Student: A single phenylalanine stands out in this helical site, among many glutamates and lysines. The target is large ribosomal subunit protein uL29 from Bacteroidota, and the binder is an antibody Fv.

Target sequence: MKNSEIQALSESEIIERIAAEQEKLTKLRFAHAISPIENPNRISETRKLIARLKTFLTAKQLAK

Starting design: VH: QVQLVQSGAEVKKPGSSVKVSCKASGGSLSKYTVSWVRQAPGQGLEYLGEVDVRFGTANYNKKFKGRVTITADKSTSTAYMELSSLRSEDTAVYYCAREGEYTGGDGGPMAYWGQGTMVTVSS VL: DVVMTQSPLSLPVTLGQPASISCRSSQSFVSPEGISYINWFQQRPGQSPRRLIYKGSNRASGVPDRFSGSGSGTDFTLKISRVEAEDVGVYYCMQDLVPPYTFGQGTKLEIK

Co-folded model of the target and the binder:
């Protein structure tokens, strides 16, 4: 997901996206512990996306 | 409310391909996983695969061995499933389903279902 | 692939009585945090499937509270506390942890 796409999201859309990515990360970590995943980079990519989403959320909140 | 509307019924010859569309209204697909499930007449549910619209990545049930392609178009909120090299045993109703929203605690798989698309493969 | 086995496959029930449907998996789907990756769906005659339960025990929005899900390890249960006429249909469990995601065979609930 590009930074321009995140910047176009509303505050509520960013909050929903963080919640969705956190749930998927929890599931990915558990699935990986039980059985190898086909894309081992998905955990790292999901973590990095959550961090970027949180940064943009903070910026939108401070701009109020 | 999210509503998923699928393309109409299709009658196909063996060896051809079918592409079924699934369009969201009252919501979006762009942040969500869309899954495809089929049901042969009088039979149970069978998972075909899914597309993670966020990353544009797809996972497929290996039983279909590359005959299934699942894609999405974020700009039109439409997902697609294409099944190639059709056989008579591919006659089924094909459903799309979107995962739920995570804020509000109603997340998880296959929360909203399309009406189904009957695909008939007749020899 | 993970096998999901439902029992019974046919469940005749008297109106107003409880019903119970079992789903057994070939592999555990309960995380250390207690999250079950087991879901339940209802398919009324001639309709699309409808999600009833997700994450083992969470009731989906709009689903009556007479439906409940429970279980741990490899054994999971869908309960209907008081069966109503609109509950007629086929019920499926599904695991969504290990691809490919797999459904049970279905349990057909009928009114006696």
């Amino acid at each position: 997901m590009k930074n321009s796409e995140i910047q176009a999201l509303s505050e509520s859309e960013i909050i929903e996206r963080i919640a969705a990515e956190q749930e998927k990360l929890t599931k990915l970590r558990f699935a990986h512990a039980i059985s190898p995943i086909e894309n081992p980079n998905r955990i790292s990519e999901t973590r990095k996306l959550i961090a970027r989403l949180k940064t943009f959320l903070t910026a939108k909140q401070l701009a109020k | 409310q999210v509503q998923l509307v699928q393309s109409g019924a299709e009658v196909k010859k063996p060896g051809s391909s079918v592409k079924v569309s699934c369009k969201a209204s009252g919501g979006s697909l762009s942040k969500y996983t869309v899954s495809w499930v089929r049901q042969a007449p009088g039979q149970g549910l069978e998972y075909l695969g899914e597309v993670d619209v966020r990353f544009g990545t797809a996972n497929y049930n290996k039983k279909f061995k590359g005959r299934v392609t699942i894609t999405a178009d974020k700009s039109t909120s439409t997902a697609y499933m294409e099944l190639s090299s059709l056989r008579s045993e591919d006659t089924a109703v094909y459903y799309c389903a979107r995962e739920g929203e995570y804020t509000g605690g109603d997340g998880g798989p296959m929360a909203y279902w399309g009406q189904g698309t009957m695909v008939t493969v007749s020899s | 692939d993970v096998v999901m086995t439902q029992s019974p496959l046919s469940l005749p029930v008297t109106l107003g009585q409880p019903a119970s449907i079992s789903c057994r998996s070939s592999q555990s789907f309960v995380s250390p945090e207690g999250i079950s990756y087991i879901n339940w769906f209802q398919q009324r005659p001639g309709q699309s499937p409808r999600r009833l339960i997700y994450k083992g025990s969470n009731r989906a929005s709009g689903v009556p509270d007479r439906f409940s899900g429970s279980g741990s390890g490899t054994d999971f249960t869908l309960k209907i506390s008081r069966v109503e006429a609109e509950d007629v249909g086929v019920y499926y469990c599904m695991q969504d942890l290990v691809p490919p995601y797999t459904f049970g065979q279905g349990t057909k609930l009928e009114i006696k």

How are the mutants judged?

Tutor: All structures and outcomes here are computed, so the rankings reflect predicted interfaces, not measured affinities. Each mutant is compared with the template, meaning the best design so far. Antibody residues are marked heavy-chain or light-chain and numbered sequentially along each chain.

Student: Light-chain Y37 rests against target K27 and F30. What does Y37→F do?

Tutor: It is predicted to be neutral. Phenylalanine touches the same residues, which suggests that the ring does the packing and the hydroxyl is dispensable. A tie leaves the template unchanged.

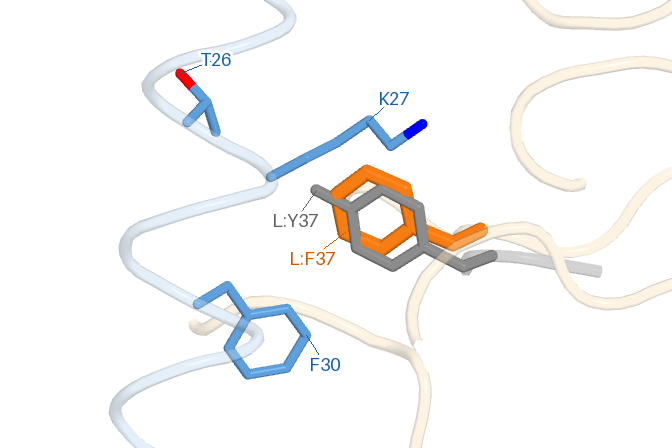
Light-chain Y37→F beside target T26, K27 and F30, with the old side chain gray, the new one orange and target residues blue. The close-ups each come from a single predicted structure, whose polar contacts are dashed; a bond that most other predictions lack is treated as absent in the text.

Student: Light-chain G34 has no consistent contact with the target. What about G34→A?

Tutor: The mutant ranks level with the template. Alanine makes no lasting contact either, so the added methyl group probably lies too far away to matter.

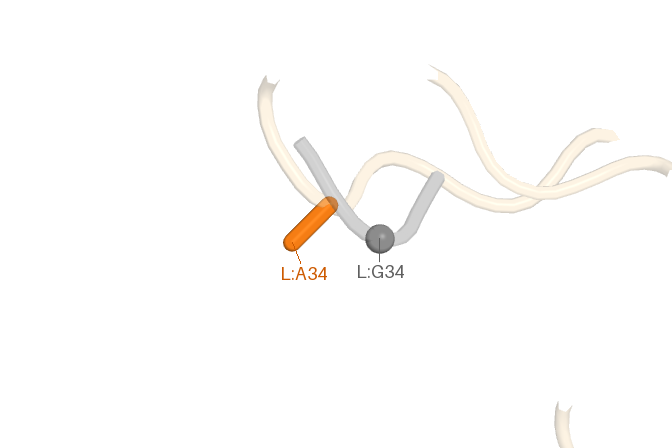
Light-chain G34→A, with no target residue near enough to draw.

Student: Light-chain D96 holds target K27 through a salt bridge and a backbone hydrogen bond. How does D96→E fare?

Tutor: It scores about the same. Glutamate preserves both interactions, although its charge now sits near target E23. Either length of acid seems able to serve this lysine.

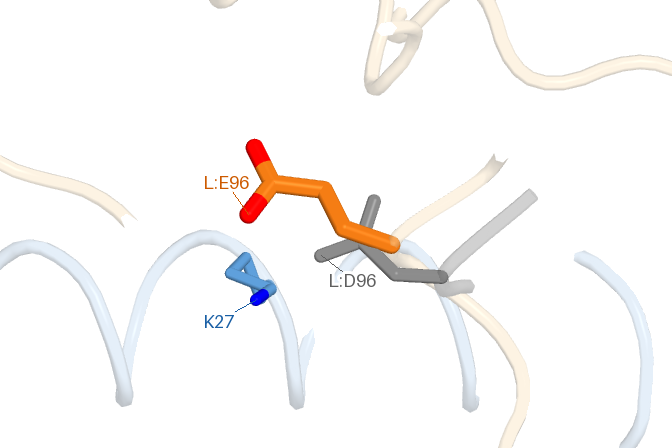
Light-chain D96→E next to target K27.

Student: Light-chain Y101 hydrogen-bonds to that same target lysine. What happens with Y101→E?

Tutor: The ranking hardly moves. One might expect a new salt bridge, but the glutamate finds no stable partner. The lost hydrogen bond appears expendable, perhaps because light-chain D96 still holds the lysine.

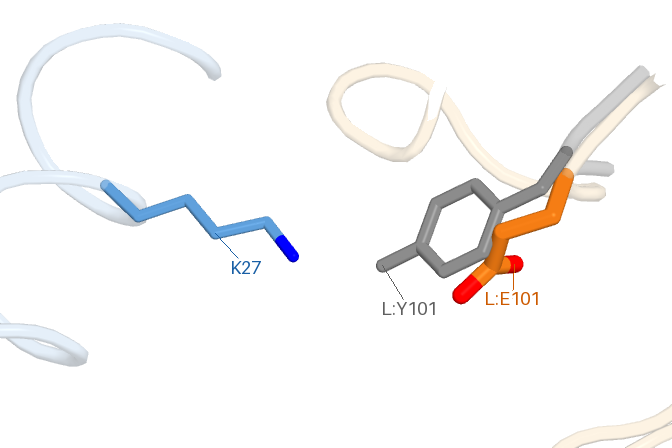
Light-chain Y101→E with target K27.

Student: Light-chain L97 lies against target F30 and A31. And L97→K?

Tutor: That replacement is predicted to be deleterious and is dropped. The complex cannot be modelled with confidence, so there are no new contacts to read. Plausibly, a charged side chain suits this nonpolar patch poorly, since burying it means giving up water with no acid to compensate.

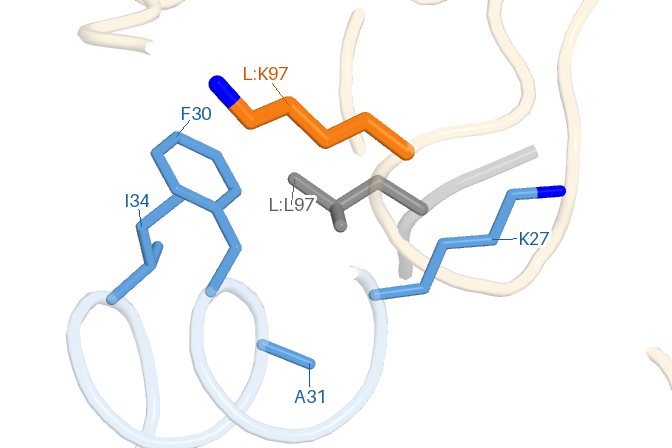
Light-chain L97→K with target K27, F30, A31 and I34.

Student: Heavy-chain E99 forms a salt bridge with target K24. What follows from E99→S?

Tutor: It is predicted to be harmless. Serine loses touch with the target, but the pose shifts, and heavy-chain D52 trades its salt bridge with target R42 for one with R17. That rearrangement may offset the loss.

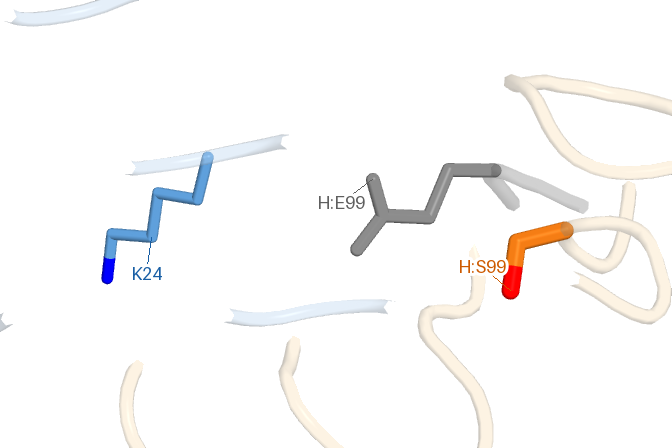
Heavy-chain E99→S with target K24.

Student: Heavy-chain F55 leans on target L49. How does F55→S compare?

Tutor: It ranks alongside the template. The small polar serine has no regular partner on the target, so the ring's contact apparently contributes little here.

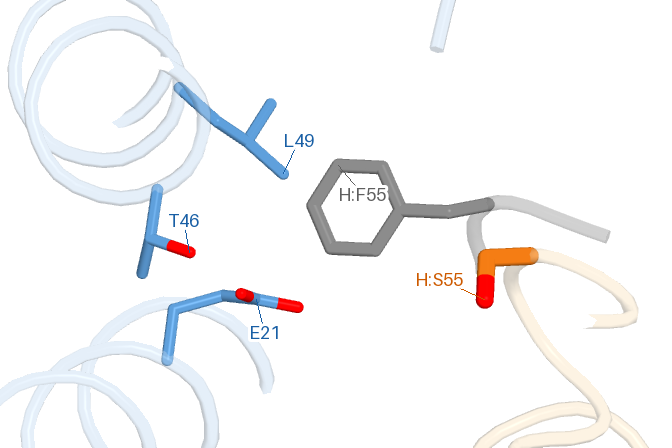
Heavy-chain F55→S with target E21, T46 and L49.

Student: Light-chain S28 only grazes target I34. What does S28→R change?

Tutor: Very little in the ranking. Arginine brushes target F30 and I34 without settling on either, and these nonpolar residues offer its charge no partner.

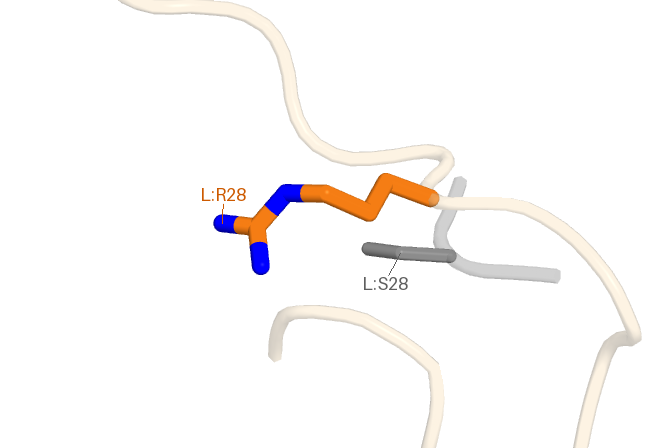
Light-chain S28→R, with no target residue within drawing range.

Student: Heavy-chain Y102 covers target A19, A20 and E23 and makes a backbone hydrogen bond to E16. What about Y102→R?

Tutor: The mutant scores below the template and is set aside. No reliable arrangement of the complex emerges, so the reason is an inference. Despite the acids nearby, the two alanines make a flat, nonpolar stretch of helix that probably suits a ring better than a flexible, charged chain.

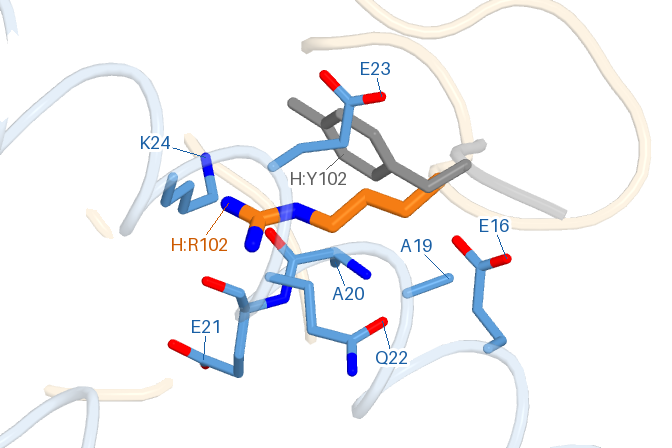
Heavy-chain Y102→R laid onto the template's pose, with target residues including E16, A19, A20 and E23.

Student: Back to light-chain Y37, against target K27 and F30. How does Y37→W do?

Tutor: It is predicted to be neutral. Tryptophan keeps both partners. Tyrosine, phenylalanine and tryptophan all rank alike, so extra ring area seems to add nothing at this position.

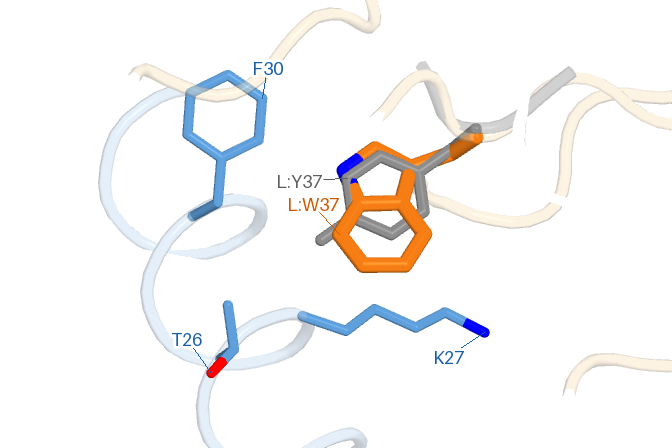
Light-chain Y37→W beside target T26, K27 and F30.

Student: Heavy-chain T33 hydrogen-bonds to target K24. What comes of T33→Y?

Tutor: It scores on a par with the template. Tyrosine presses against target K24 and R42 and hydrogen-bonds to the latter, while heavy-chain Y32 loses its hydrogen bond to target E16. The gains and losses may simply cancel.

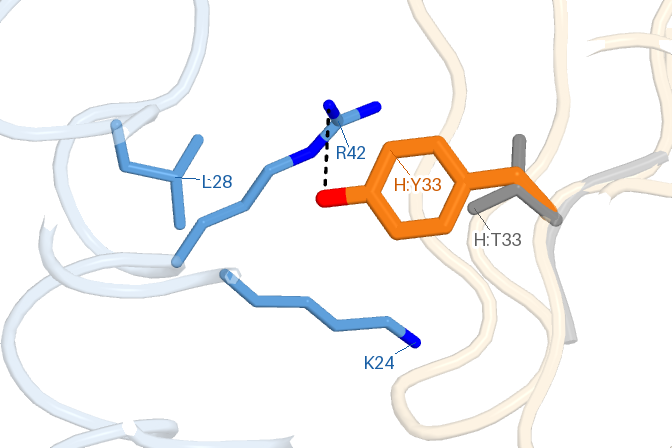
Heavy-chain T33→Y with target K24, L28 and R42, the old binder laid onto the new pose.

Student: Heavy-chain K31 sits against target R17. What is the effect of K31→I?

Tutor: This mutant ranks higher and becomes the template. Isoleucine rests on target E16, and heavy-chain D52 switches its salt bridge from target R42 to K24. A likely reason is that a positive charge beside an arginine gives way to a compact nonpolar group, which can lie along the carbon portion of the glutamate.

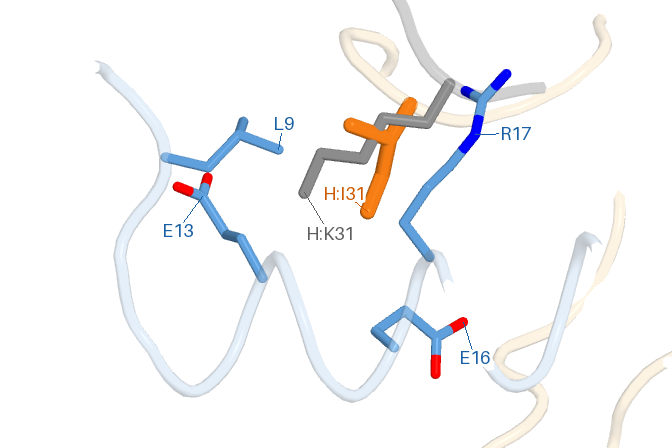
Heavy-chain K31→I among target L9, E13, E16 and R17.

Student: In this new template, light-chain P99 has no persistent target contact. What about P99→S?

Tutor: The replacement is predicted to be harmless. Serine also stays out of the interface. The bridge from heavy-chain D52 to target K24 disappears, at no evident cost.

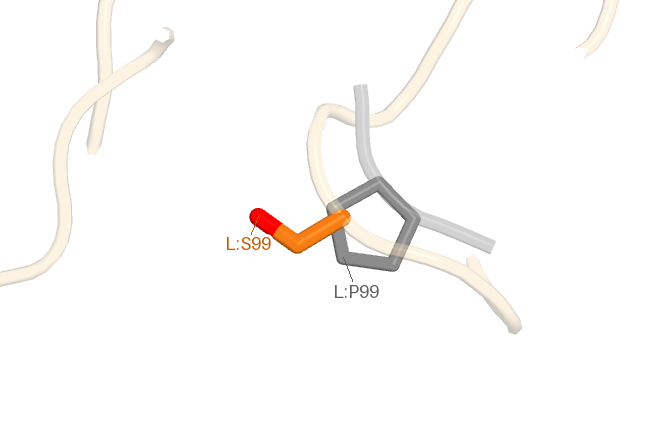
Light-chain P99→S, with no target residue close enough to show.

Student: Heavy-chain F55 now touches target M1 and R17. Where does F55→W rank?

Tutor: About where the template does. Tryptophan retains those neighbours and also reaches target E5, but touching more of the target does not necessarily raise predicted affinity.

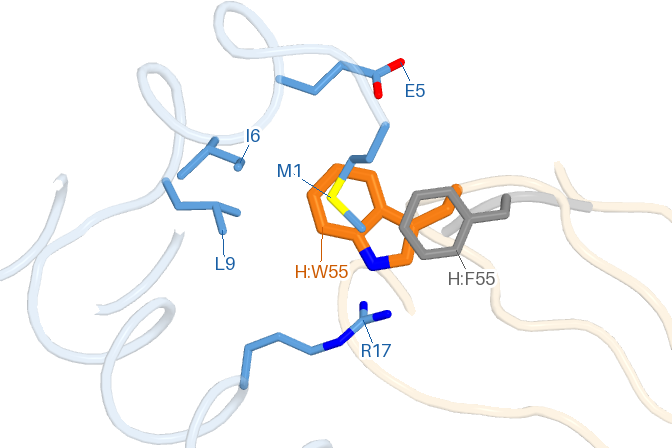
Heavy-chain F55→W with target M1, E5, I6, L9 and R17.

Student: And if that ring on target M1 and R17 gives way to an acid, in heavy-chain F55→D?

Tutor: That is predicted to be neutral too. Aspartate forms no dependable contact, even with target R17 nearby. Since serine, tryptophan and aspartate each tie with phenylalanine, the position looks permissive in these templates.

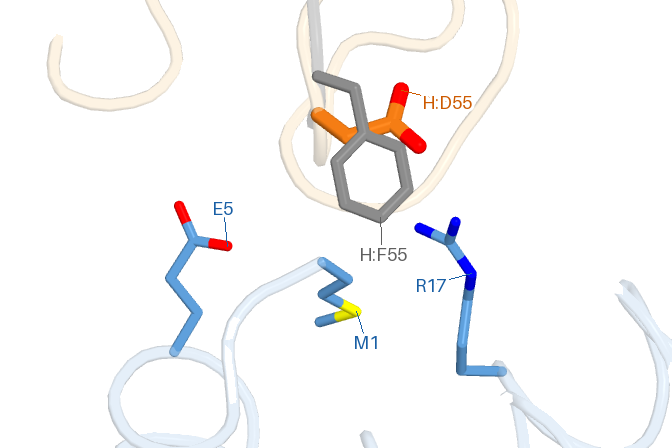
Heavy-chain F55→D with target M1, E5 and R17.

Student: Heavy-chain T33 has no firm contact in the current template. What does T33→D do?

Tutor: It is predicted to be beneficial and is carried forward with heavy-chain I31. Aspartate forms a salt bridge with target K24. Elsewhere, heavy-chain I31 gains target L9, and heavy-chain D52 returns from target K24 to R42. Tyrosine reaches the same lysine in the earlier template without benefit, so the complementary charge is probably what counts.

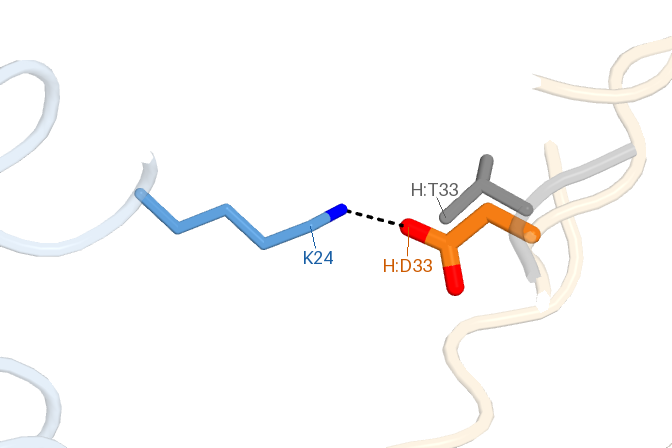
Heavy-chain T33→D next to target K24.

Student: Heavy-chain R54 touches target E21, K24 and L49, with a salt bridge to E21 and a backbone-to-backbone hydrogen bond with M1. It also lies near the target's positive R17, K24 and R42. How does R54→L fare?

Tutor: It scores above the template and takes its place. Leucine settles against target E5, L9 and R17, while heavy-chain D52 pairs with target R17 instead of R42, though it also comes near the like-charged E21. Removing a positive charge from positive surroundings and adding nonpolar packing plausibly outweigh the lost salt bridge and hydrogen bond.

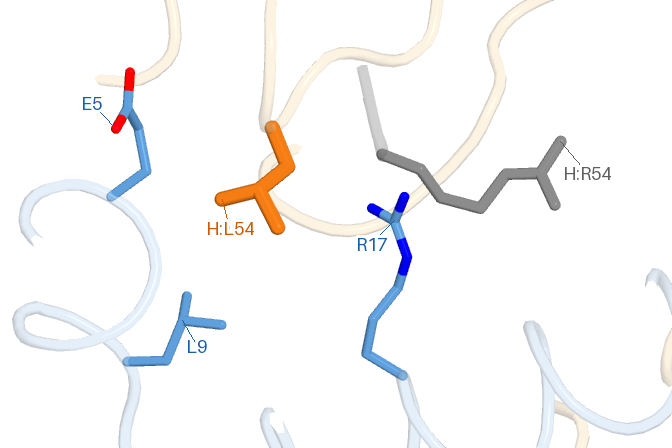
Heavy-chain R54→L with target E5, L9 and R17, the old binder laid onto the new pose.

Student: Light-chain Y101 still hydrogen-bonds to target K27. What happens with Y101→R?

Tutor: The ranking is essentially unchanged, so tyrosine stays. Arginine loses the hydrogen bond and puts a positive charge near the lysine. The contacts do not explain why that is tolerated.

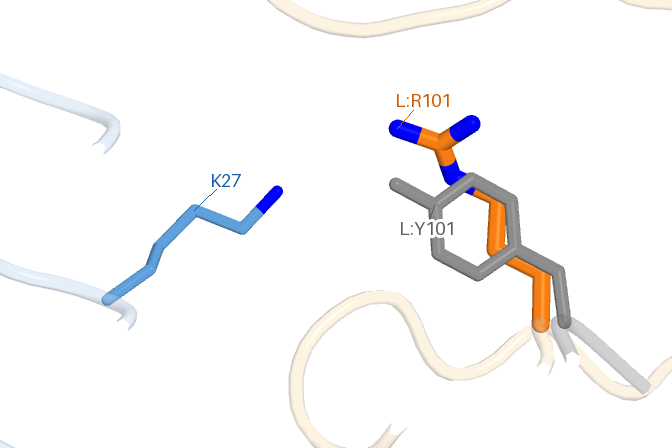
Light-chain Y101→R beside target K27.

Student: Which design ranks best overall?

Tutor: The one carrying heavy-chain K31→I/T33→D/R54→L, which ranks far better than the starting design and has a confidently predicted interface.

Final design: VH: QVQLVQSGAEVKKPGSSVKVSCKASGGSLSIYDVSWVRQAPGQGLEYLGEVDVLFGTANYNKKFKGRVTITADKSTSTAYMELSSLRSEDTAVYYCAREGEYTGGDGGPMAYWGQGTMVTVSS VL: DVVMTQSPLSLPVTLGQPASISCRSSQSFVSPEGISYINWFQQRPGQSPRRLIYKGSNRASGVPDRFSGSGSGTDFTLKISRVEAEDVGVYYCMQDLVPPYTFGQGTKLEIK

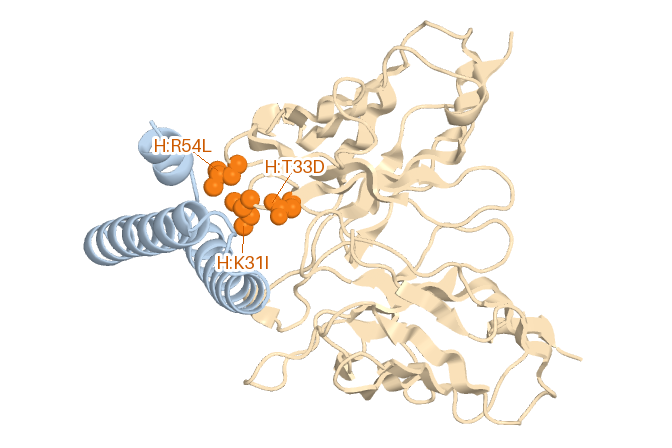
The whole final complex, with the target pale blue, the binder pale orange and the side chains of heavy-chain K31→I/T33→D/R54→L as orange spheres.

Student: So what does this target want from a binder?

Tutor: The predictions favor nonpolar cover for its nonpolar patches: heavy-chain Y102 over target A19 and A20, light-chain L97 on target F30 and A31, and a ring at light-chain position 37 against target K27 and F30. Around these, acids meet the lysines, with heavy-chain D33 and E99 at target K24, and aspartate or glutamate at light-chain position 96 for target K27. Heavy-chain Y32, Y102 and T103 hydrogen-bond to target E16, and light-chain K55 pairs with target E23.

Near target L9 and R17, the predictions prefer aliphatic side chains to positive ones at heavy-chain positions 31 and 54. Heavy-chain position 55 and light-chain position 101 tolerate varied chemistry, and larger rings bring no modelled gain where they are tried. What the predictions chiefly disfavor is positive charge beside target R17, or in place of the packing supplied by light-chain L97 and heavy-chain Y102.